# Nanobody design against a cyanobacterial PIN domain protein

The target is a PIN domain-containing protein from Cyanophyceae.

Target sequence: MNRKKTYIDSGVLLTAFGGIHSISIRANSILNDENREFVSSQFVKLEVLPKAIYHQQQDETDFYEPFFSAVSYWATDSE

Starting nanobody, numbered sequentially along the chain: DVQLQASGGGSVQAGGSLRLSCVASQNMSDIKYMGWYRQVPGSQRERVALIFGGITIYAGSVEGRFTISRDNAKNSIYLQMNNLKPEDSAVYYCRAYAGRSYWGQGTQVTVSS

Structure prediction before any mutation:
């Protein structure tokens, strides 16, 4: 069965990490869905990771890094 | 208000195995991720393994030897530790993130050569 390709932007990651209970649960349900194949971009990674690393926000980096390890296709490598 | 009980530590010879357990006091639906960390005296606590939904990640030094798993029915995560080495000796802490970090008490693992 083909998994649903789902583009994940920085808004979904930020909402899943720090959003209020109901919207955070919805965003997390997307990220936890094993029937989805994740697509993201290097721009999304640059938007969320360097700031969290610089400010030593381990809770936040530990949230993003599993997601980025699971990205199957990086959509924005155009030249 | 998440309480974590870690257990399963002990002494073992190099090459041996141990299984750590961590039981959470609350339903796992509010927990965004869980993991295992370890610390030797005088060093910073280092990440060993994380589980986030169906995604697992490992420190390079333990990959292939350690396996994190989750049992939602028992509100538990586990760390299966195979082919243990003396450098794996540490206090192992479980962690849950649910809007803030919650830490277990720690369980000592001692690996002798």

Every structure and every effect on binding described here is predicted by computation, not measured.

## Candidate 1

With the starting nanobody as the baseline, what does Y33A in CDR1 do?

Result: Predicted affinity falls sharply. Binder Tyr33 hydrogen-bonds to the backbone of target Asp59 and rests against Asp62 and Phe63. With alanine, the nanobody cannot be placed reliably, which suggests that the ring and its hydroxyl anchor the interface.

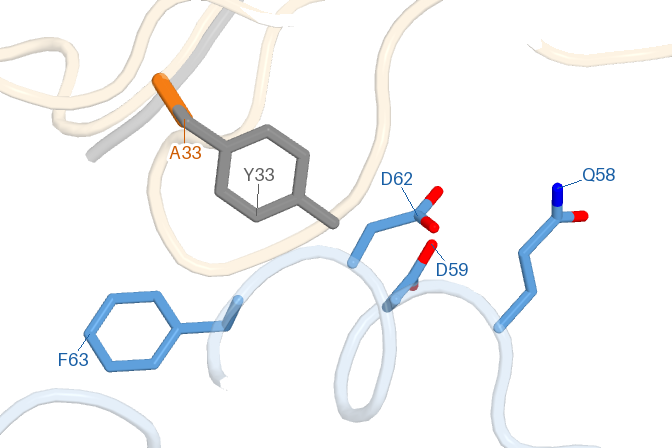
Y33A laid onto the baseline pose near target Asp59, Asp62 and Phe63, with the old side chain gray, the new one orange and target residues blue. Only one of the repeated predictions is pictured each time, with dashes for its possible hydrogen bonds; the text goes by what most predictions agree on, which may be fewer bonds.

## Candidate 2

How does L50I + I55L in CDR2 compare?

Result: Predicted binding is essentially unchanged, and the baseline stays. Binder Ile50 meets target Asp62 and Pro66 as leucine does. Leu55 adds target Phe38 and Phe67 to its contacts with Pro66 and Ala70, while binder Phe52 loses Pro66. These similar hydrophobic side chains seem merely to redistribute the packing.

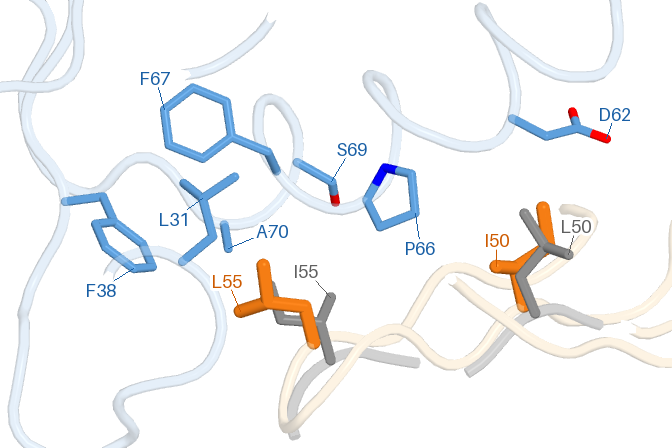
L50I + I55L near target Phe38, Asp62, Pro66, Phe67 and Ala70.

## Candidate 3

What happens with L50F in CDR2 and Y97R in CDR3?

Result: L50F + Y97R is predicted to bind far more weakly. In the baseline, binder Leu50 lies against target Asp62 and Pro66, and Tyr97 against Phe17 and Asp59. The candidate has no dependable placement, so its contacts cannot show which replacement is responsible.

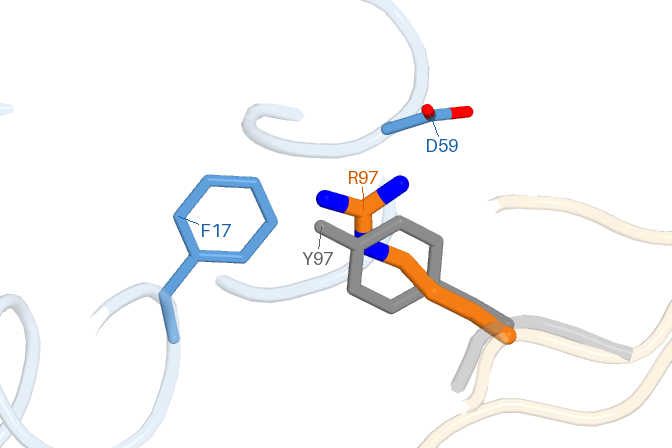
Y97R laid onto the baseline pose beside target Phe17 and Asp59.

## Candidate 4

What is the effect of I57F in CDR2?

Result: Predicted affinity rises, and this becomes the baseline. Binder Ile57 reaches only target Pro66, whereas phenylalanine covers Glu65, Pro66 and Ser69. Binder Ile55 also gains target Phe38 and Phe67. A flat ring probably covers this helix surface better than a branched chain, and aromatic rings often stack well against proline.

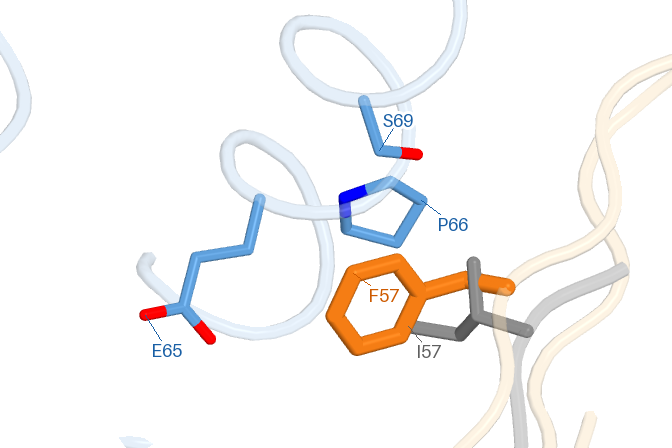
I57F beside target Glu65, Pro66 and Ser69.

## Candidate 5

How does the new baseline respond to L50P + G54Y in CDR2?

Result: Predicted binding is much weaker. Binder Pro50 keeps target Pro66 but loses Asp62. Gly54 only grazes target Asn32 and Glu34, and tyrosine only grazes Asn32. The pair gives up a contact and gains nothing firm, although that hardly explains so large a drop.

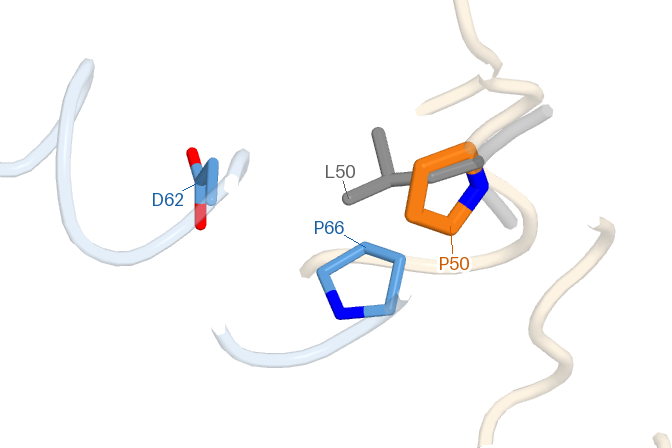
L50P beside target Asp62 and Pro66.

## Candidate 6

What comes of F52M + R95K, in CDR2 and CDR3?

Result: The candidate is expected to be a stronger binder, and both replacements enter the baseline. Binder Phe52 by now only brushes target Leu31, Asn32 and Phe63, while methionine settles against Phe63 and Phe67. Lys95 keeps arginine's salt bridges to target Asp59 and Asp62, and binder Ile55 loses Phe38 and Phe67. Flexible methionine may fit this hydrophobic patch better, but neither replacement is tested alone.

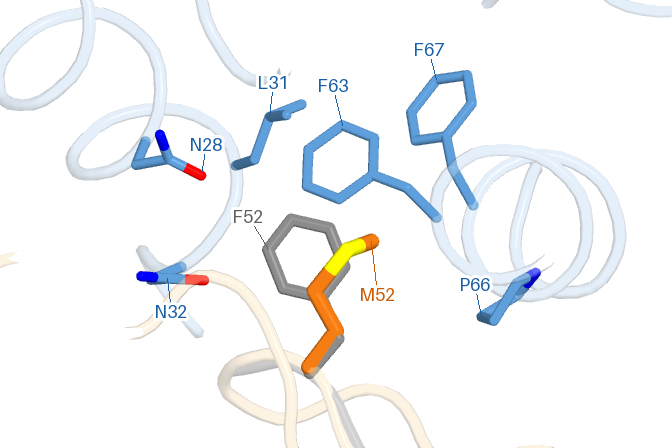
F52M near target Leu31, Asn32, Phe63 and Phe67.

## Candidate 7

What does Y97R in CDR3 do on its own?

Result: Predicted affinity falls. Like tyrosine, binder Arg97 contacts target Phe17 and Asp59, and it adds a salt bridge to Asp59. Elsewhere, binder Lys32 loses its hydrogen bond to target Ser24. The added charge apparently does not make up for the ring, perhaps because binder Lys95 already pairs with Asp59.

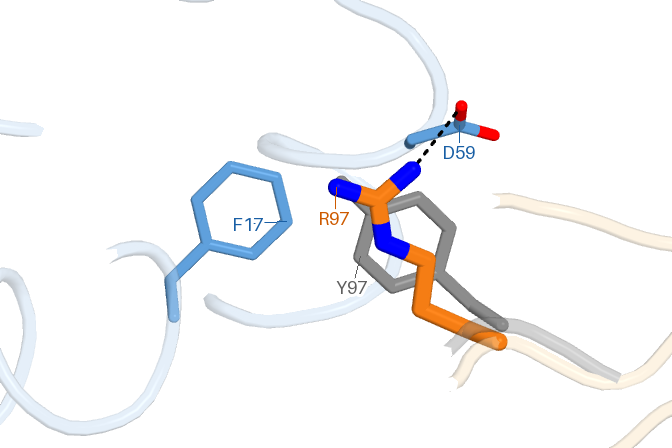
Y97R beside target Phe17 and Asp59.

## Candidate 8

How does L50F + S101R, in CDR2 and CDR3, fare?

Result: Predicted binding weakens greatly. Binder Phe50 touches target Asp62 and Pro66, as leucine does. Arg101 trades serine's hydrogen bond to target Asp59 for packing and a salt bridge, and binder Lys32 loses Phe63. Two larger side chains may crowd the interface, but their effects cannot be separated.

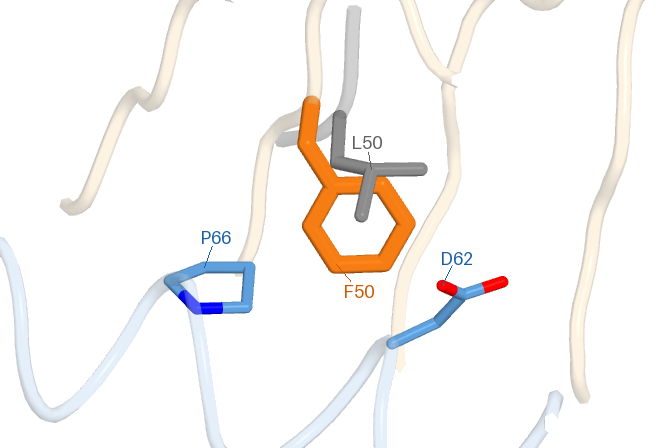
L50F beside target Asp62 and Pro66.

## Candidate 9

What follows from D30I + K32Y in CDR1?

Result: The nanobody is predicted to bind more weakly. Binder position 30 makes no lasting target contact with either residue. Lys32 hydrogen-bonds to target Ser24 and the Ala16 backbone while lying against Phe17 and Phe63. Tyrosine keeps only Ser24 and adds Asn28, and binder Ile55 regains target Phe38. Losing lysine's combination of a greasy stem and a polar tip is a plausible cause.

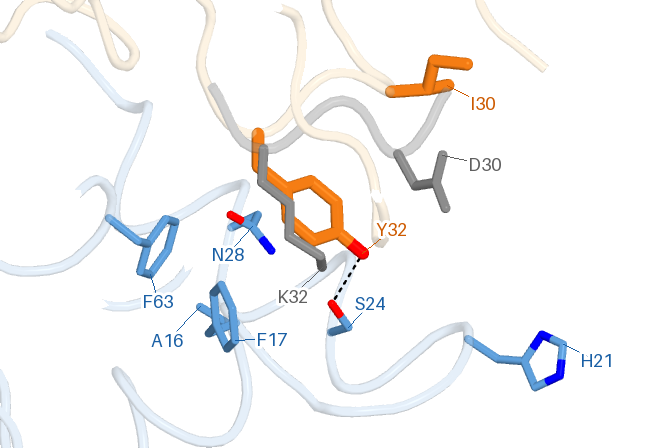
D30I + K32Y with target Ala16, Phe17, Ser24, Asn28 and Phe63.

## Candidate 10

What does I55W in CDR2 do?

Result: Predicted affinity drops steeply. Binder Trp55 retains target Pro66 and Ala70, adds Glu34 and Phe38, and hydrogen-bonds to the Leu31 backbone. Binder Phe57 loses target Ser69. The extra contacts bring no benefit, possibly because so bulky a ring disturbs the way CDR2 sits.

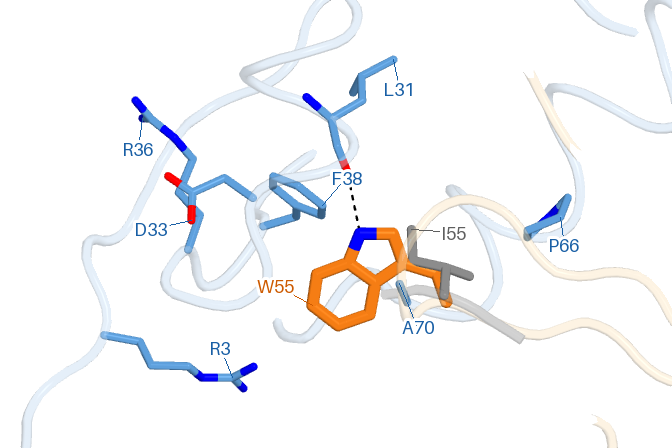
I55W near target Leu31, Phe38, Pro66 and Ala70.

## Candidate 11

Where does G53I + I55Y in CDR2 leave the design?

Result: It is expected to be a weaker binder. Binder Gly53 makes a backbone hydrogen bond to target Asn32, which isoleucine exchanges for simple packing. Tyr55 adds target Phe38 and Phe67 to Pro66 and Ala70, while binder Met52 shifts from Phe67 to Pro66. The lost bond, the loss of glycine's flexibility or the bulk at 55 could each contribute.

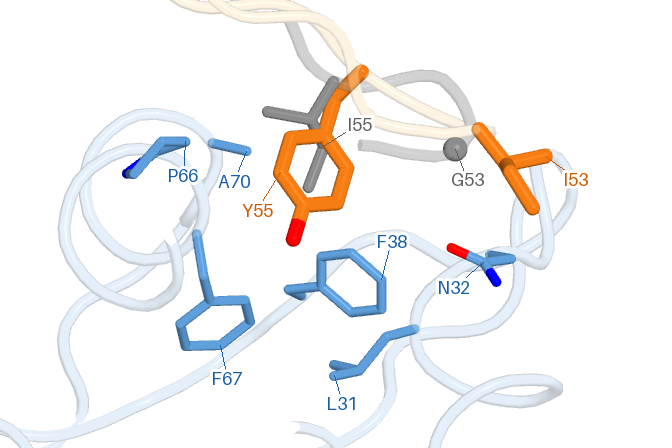
G53I + I55Y near target Asn32, Phe38, Pro66, Phe67 and Ala70.

## Candidate 12

What is the effect of G54Y + I55S in CDR2?

Result: Predicted binding is stronger, and the pair joins the baseline. Binder Tyr54 rests against target Glu34, which glycine only skims. Ser55 keeps Pro66 but gives up Ala70.

Binder Met52 gains target Leu31 and Pro66, and Tyr33 moves its hydrogen bond from the Asp59 backbone to the side chain. Binder Phe57 loses target Ser69, and Lys95 loses its salt bridge to Asp62. A small residue at 55 may let its neighbours settle, though the credit belongs to the pair.

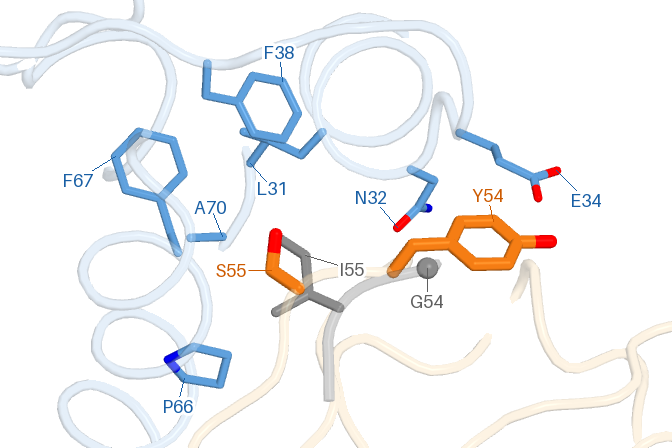
G54Y + I55S near target Leu31, Glu34, Pro66 and Ala70.

## Candidate 13

How does this baseline respond to L50P + F57Y in CDR2?

Result: Predicted affinity rises, and both replacements are carried forward. Binder Pro50 keeps leucine's contacts with target Asp62 and Pro66, and Tyr57 keeps phenylalanine's with Glu65 and Pro66. These unchanged partners do not explain the gain. Pro50 and Tyr54 are both present in candidate 5 too, so their value seems to depend on the surrounding residues.

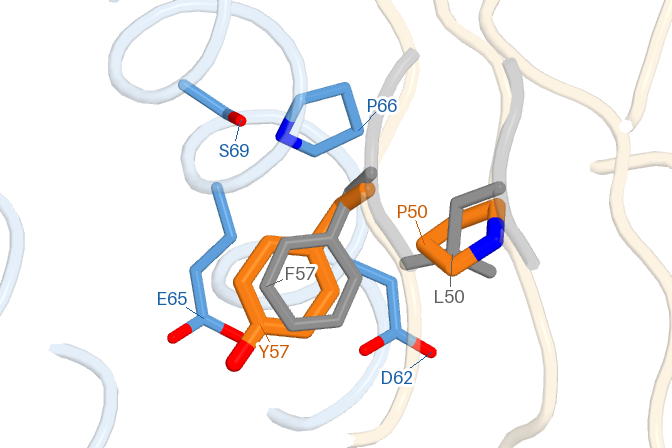
L50P + F57Y beside target Asp62, Glu65 and Pro66.

## Candidate 14

What happens with Y33D + Y54F, in CDR1 and CDR2?

Result: The candidate is predicted to bind much more weakly. In the baseline, binder Tyr33 engages target Asp59, Asp62 and Phe63, and Tyr54 meets Glu34. No trustworthy complex emerges after the replacements. Asp33 is the likelier cause, since it removes the ring and brings negative charge toward two target aspartates, but it is not isolated.

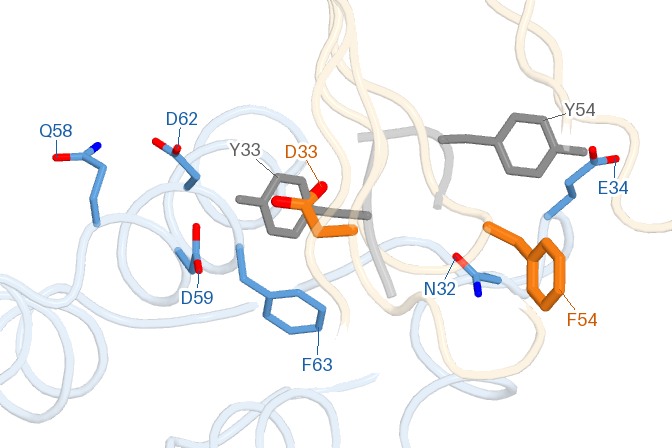
Y33D + Y54F with target Glu34, Asp59, Asp62 and Phe63.

## Candidate 15

How does Y54R + Y57V in CDR2 compare?

Result: Predicted binding is far weaker. Binder Arg54 still touches target Glu34 but forms no salt bridge. Val57 keeps Glu65 and loses Pro66, and binder Met52 loses target Leu31. The drop fits the value of a ring at 57 seen in candidate 4, although Arg54 may share the blame.

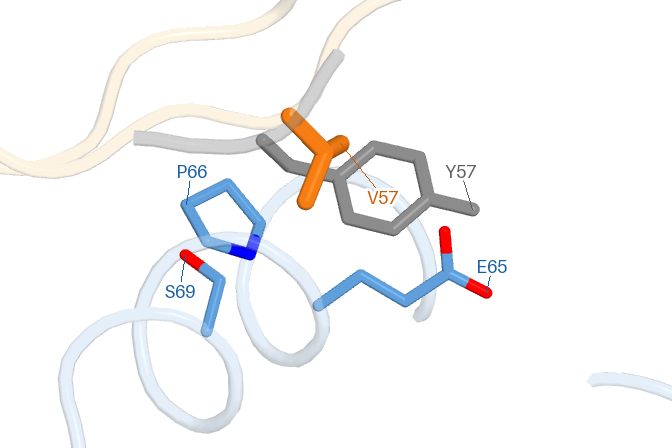
Y57V beside target Glu65, Pro66 and Ser69.

## Candidate 16

What comes of G53P + Y97F, in CDR2 and CDR3?

Result: Predicted affinity falls by a wide margin. Binder Pro53 presses against target Asn32, which glycine now only brushes, and Phe97 keeps Phe17 and Asp59. Binder Met52 loses target Leu31, while Tyr33 regains the Asp59 backbone and Lys95 regains Asp62. The contacts explain little here. Proline may strain the loop, or the hydroxyl of Tyr97 may matter.

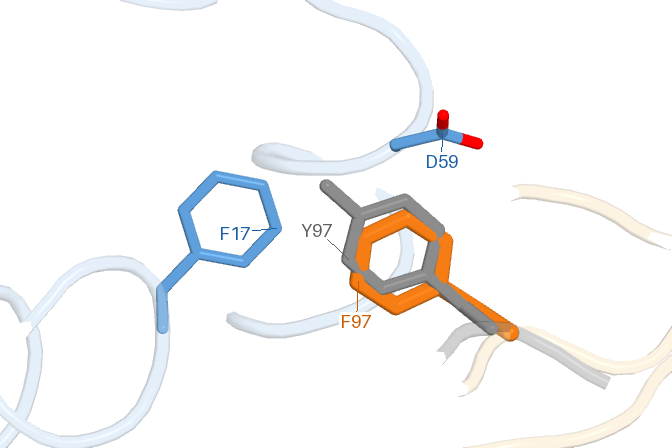
Y97F beside target Phe17 and Asp59.

## Candidate 17

What does K32L + Y54D, in CDR1 and CDR2, do?

Result: This is expected to be a weaker binder. Binder Leu32 contacts target Ala16, Phe17, Asn28 and Phe63 and makes a backbone hydrogen bond to Asn32, but lacks lysine's bonds to Ala16 and Ser24. Asp54 puts a negative charge beside target Glu34.

Among other shifts, binder Arg70 gains a hydrogen bond to target Asn32, Tyr33 switches to the Asp59 backbone, and Met52 loses Pro66. The missing lysine bonds and charge repulsion are both plausible costs.

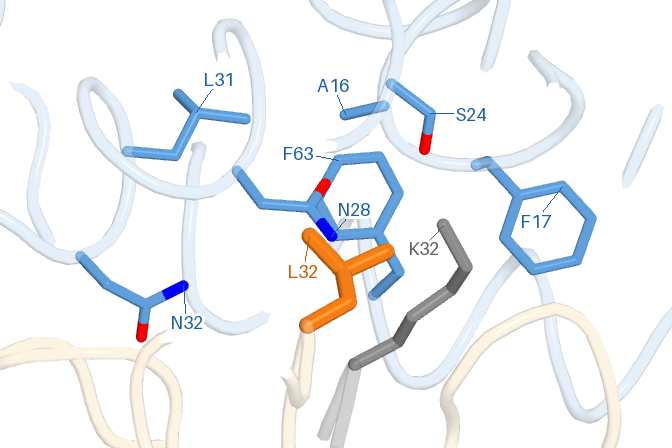
K32L near target Ala16, Phe17, Ser24, Asn28, Asn32 and Phe63.

## Candidate 18

How does Y33K + Y97N, in CDR1 and CDR3, fare?

Result: Predicted binding is far weaker. The pair removes the binder's rings from target Phe17, Asp59, Asp62 and Phe63, and the nanobody no longer takes a reliable position. Lysine's charge complements the aspartates, yet apparently cannot offset the loss of both tyrosines.

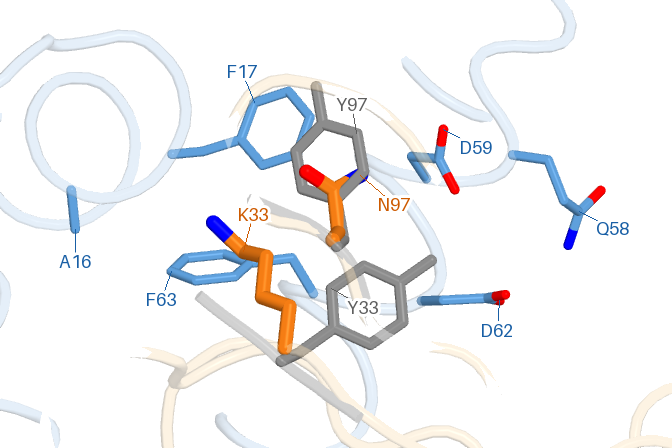
Y33K + Y97N laid onto the baseline pose near target Phe17, Asp59, Asp62 and Phe63.

## The final design

Candidate 13 is the best overall, carrying L50P + F52M + G54Y + I55S + I57Y + R95K. Its interface is modelled with confidence, and it is predicted to bind far more tightly than the starting nanobody.

Final sequence: DVQLQASGGGSVQAGGSLRLSCVASQNMSDIKYMGWYRQVPGSQRERVAPIMGYSTYYAGSVEGRFTISRDNAKNSIYLQMNNLKPEDSAVYYCKAYAGRSYWGQGTQVTVSS

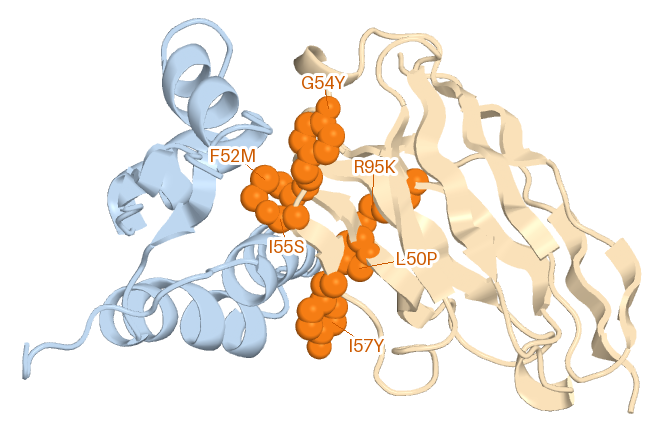
The whole final complex, with the target pale blue, the binder pale orange and side chains that differ from the start as orange spheres.

## What this target wants

The predictions favor polar and basic partners along the target's acidic helix. Binder Tyr33, Lys95 and Ser101 meet Asp59, Tyr37 hydrogen-bonds to Asp62, and Arg47 bridges Asp62 and Glu65. The framework residues Tyr37 and Arg47 are never varied, so their importance is inferred from contacts alone.

They also favor covering the neighbouring hydrophobic surface. That means tyrosine at binder position 33 against target Phe63, tyrosine at 97 against Phe17, and an aromatic ring at 57 over Pro66. Lys32 supplies both packing and hydrogen bonds. Flexible Met52, compact Pro50 and Tyr54 beside a small Ser55 are supported only in combination.

The predictions argue against removing Tyr33, placing tryptophan at 55 or putting arginine at 97. Paired replacements also caution against phenylalanine at 50, replacing Lys32 or Gly53, and acidic residues facing the target's carboxylates. Well-fitting side chains are favored over simply adding contacts or salt bridges.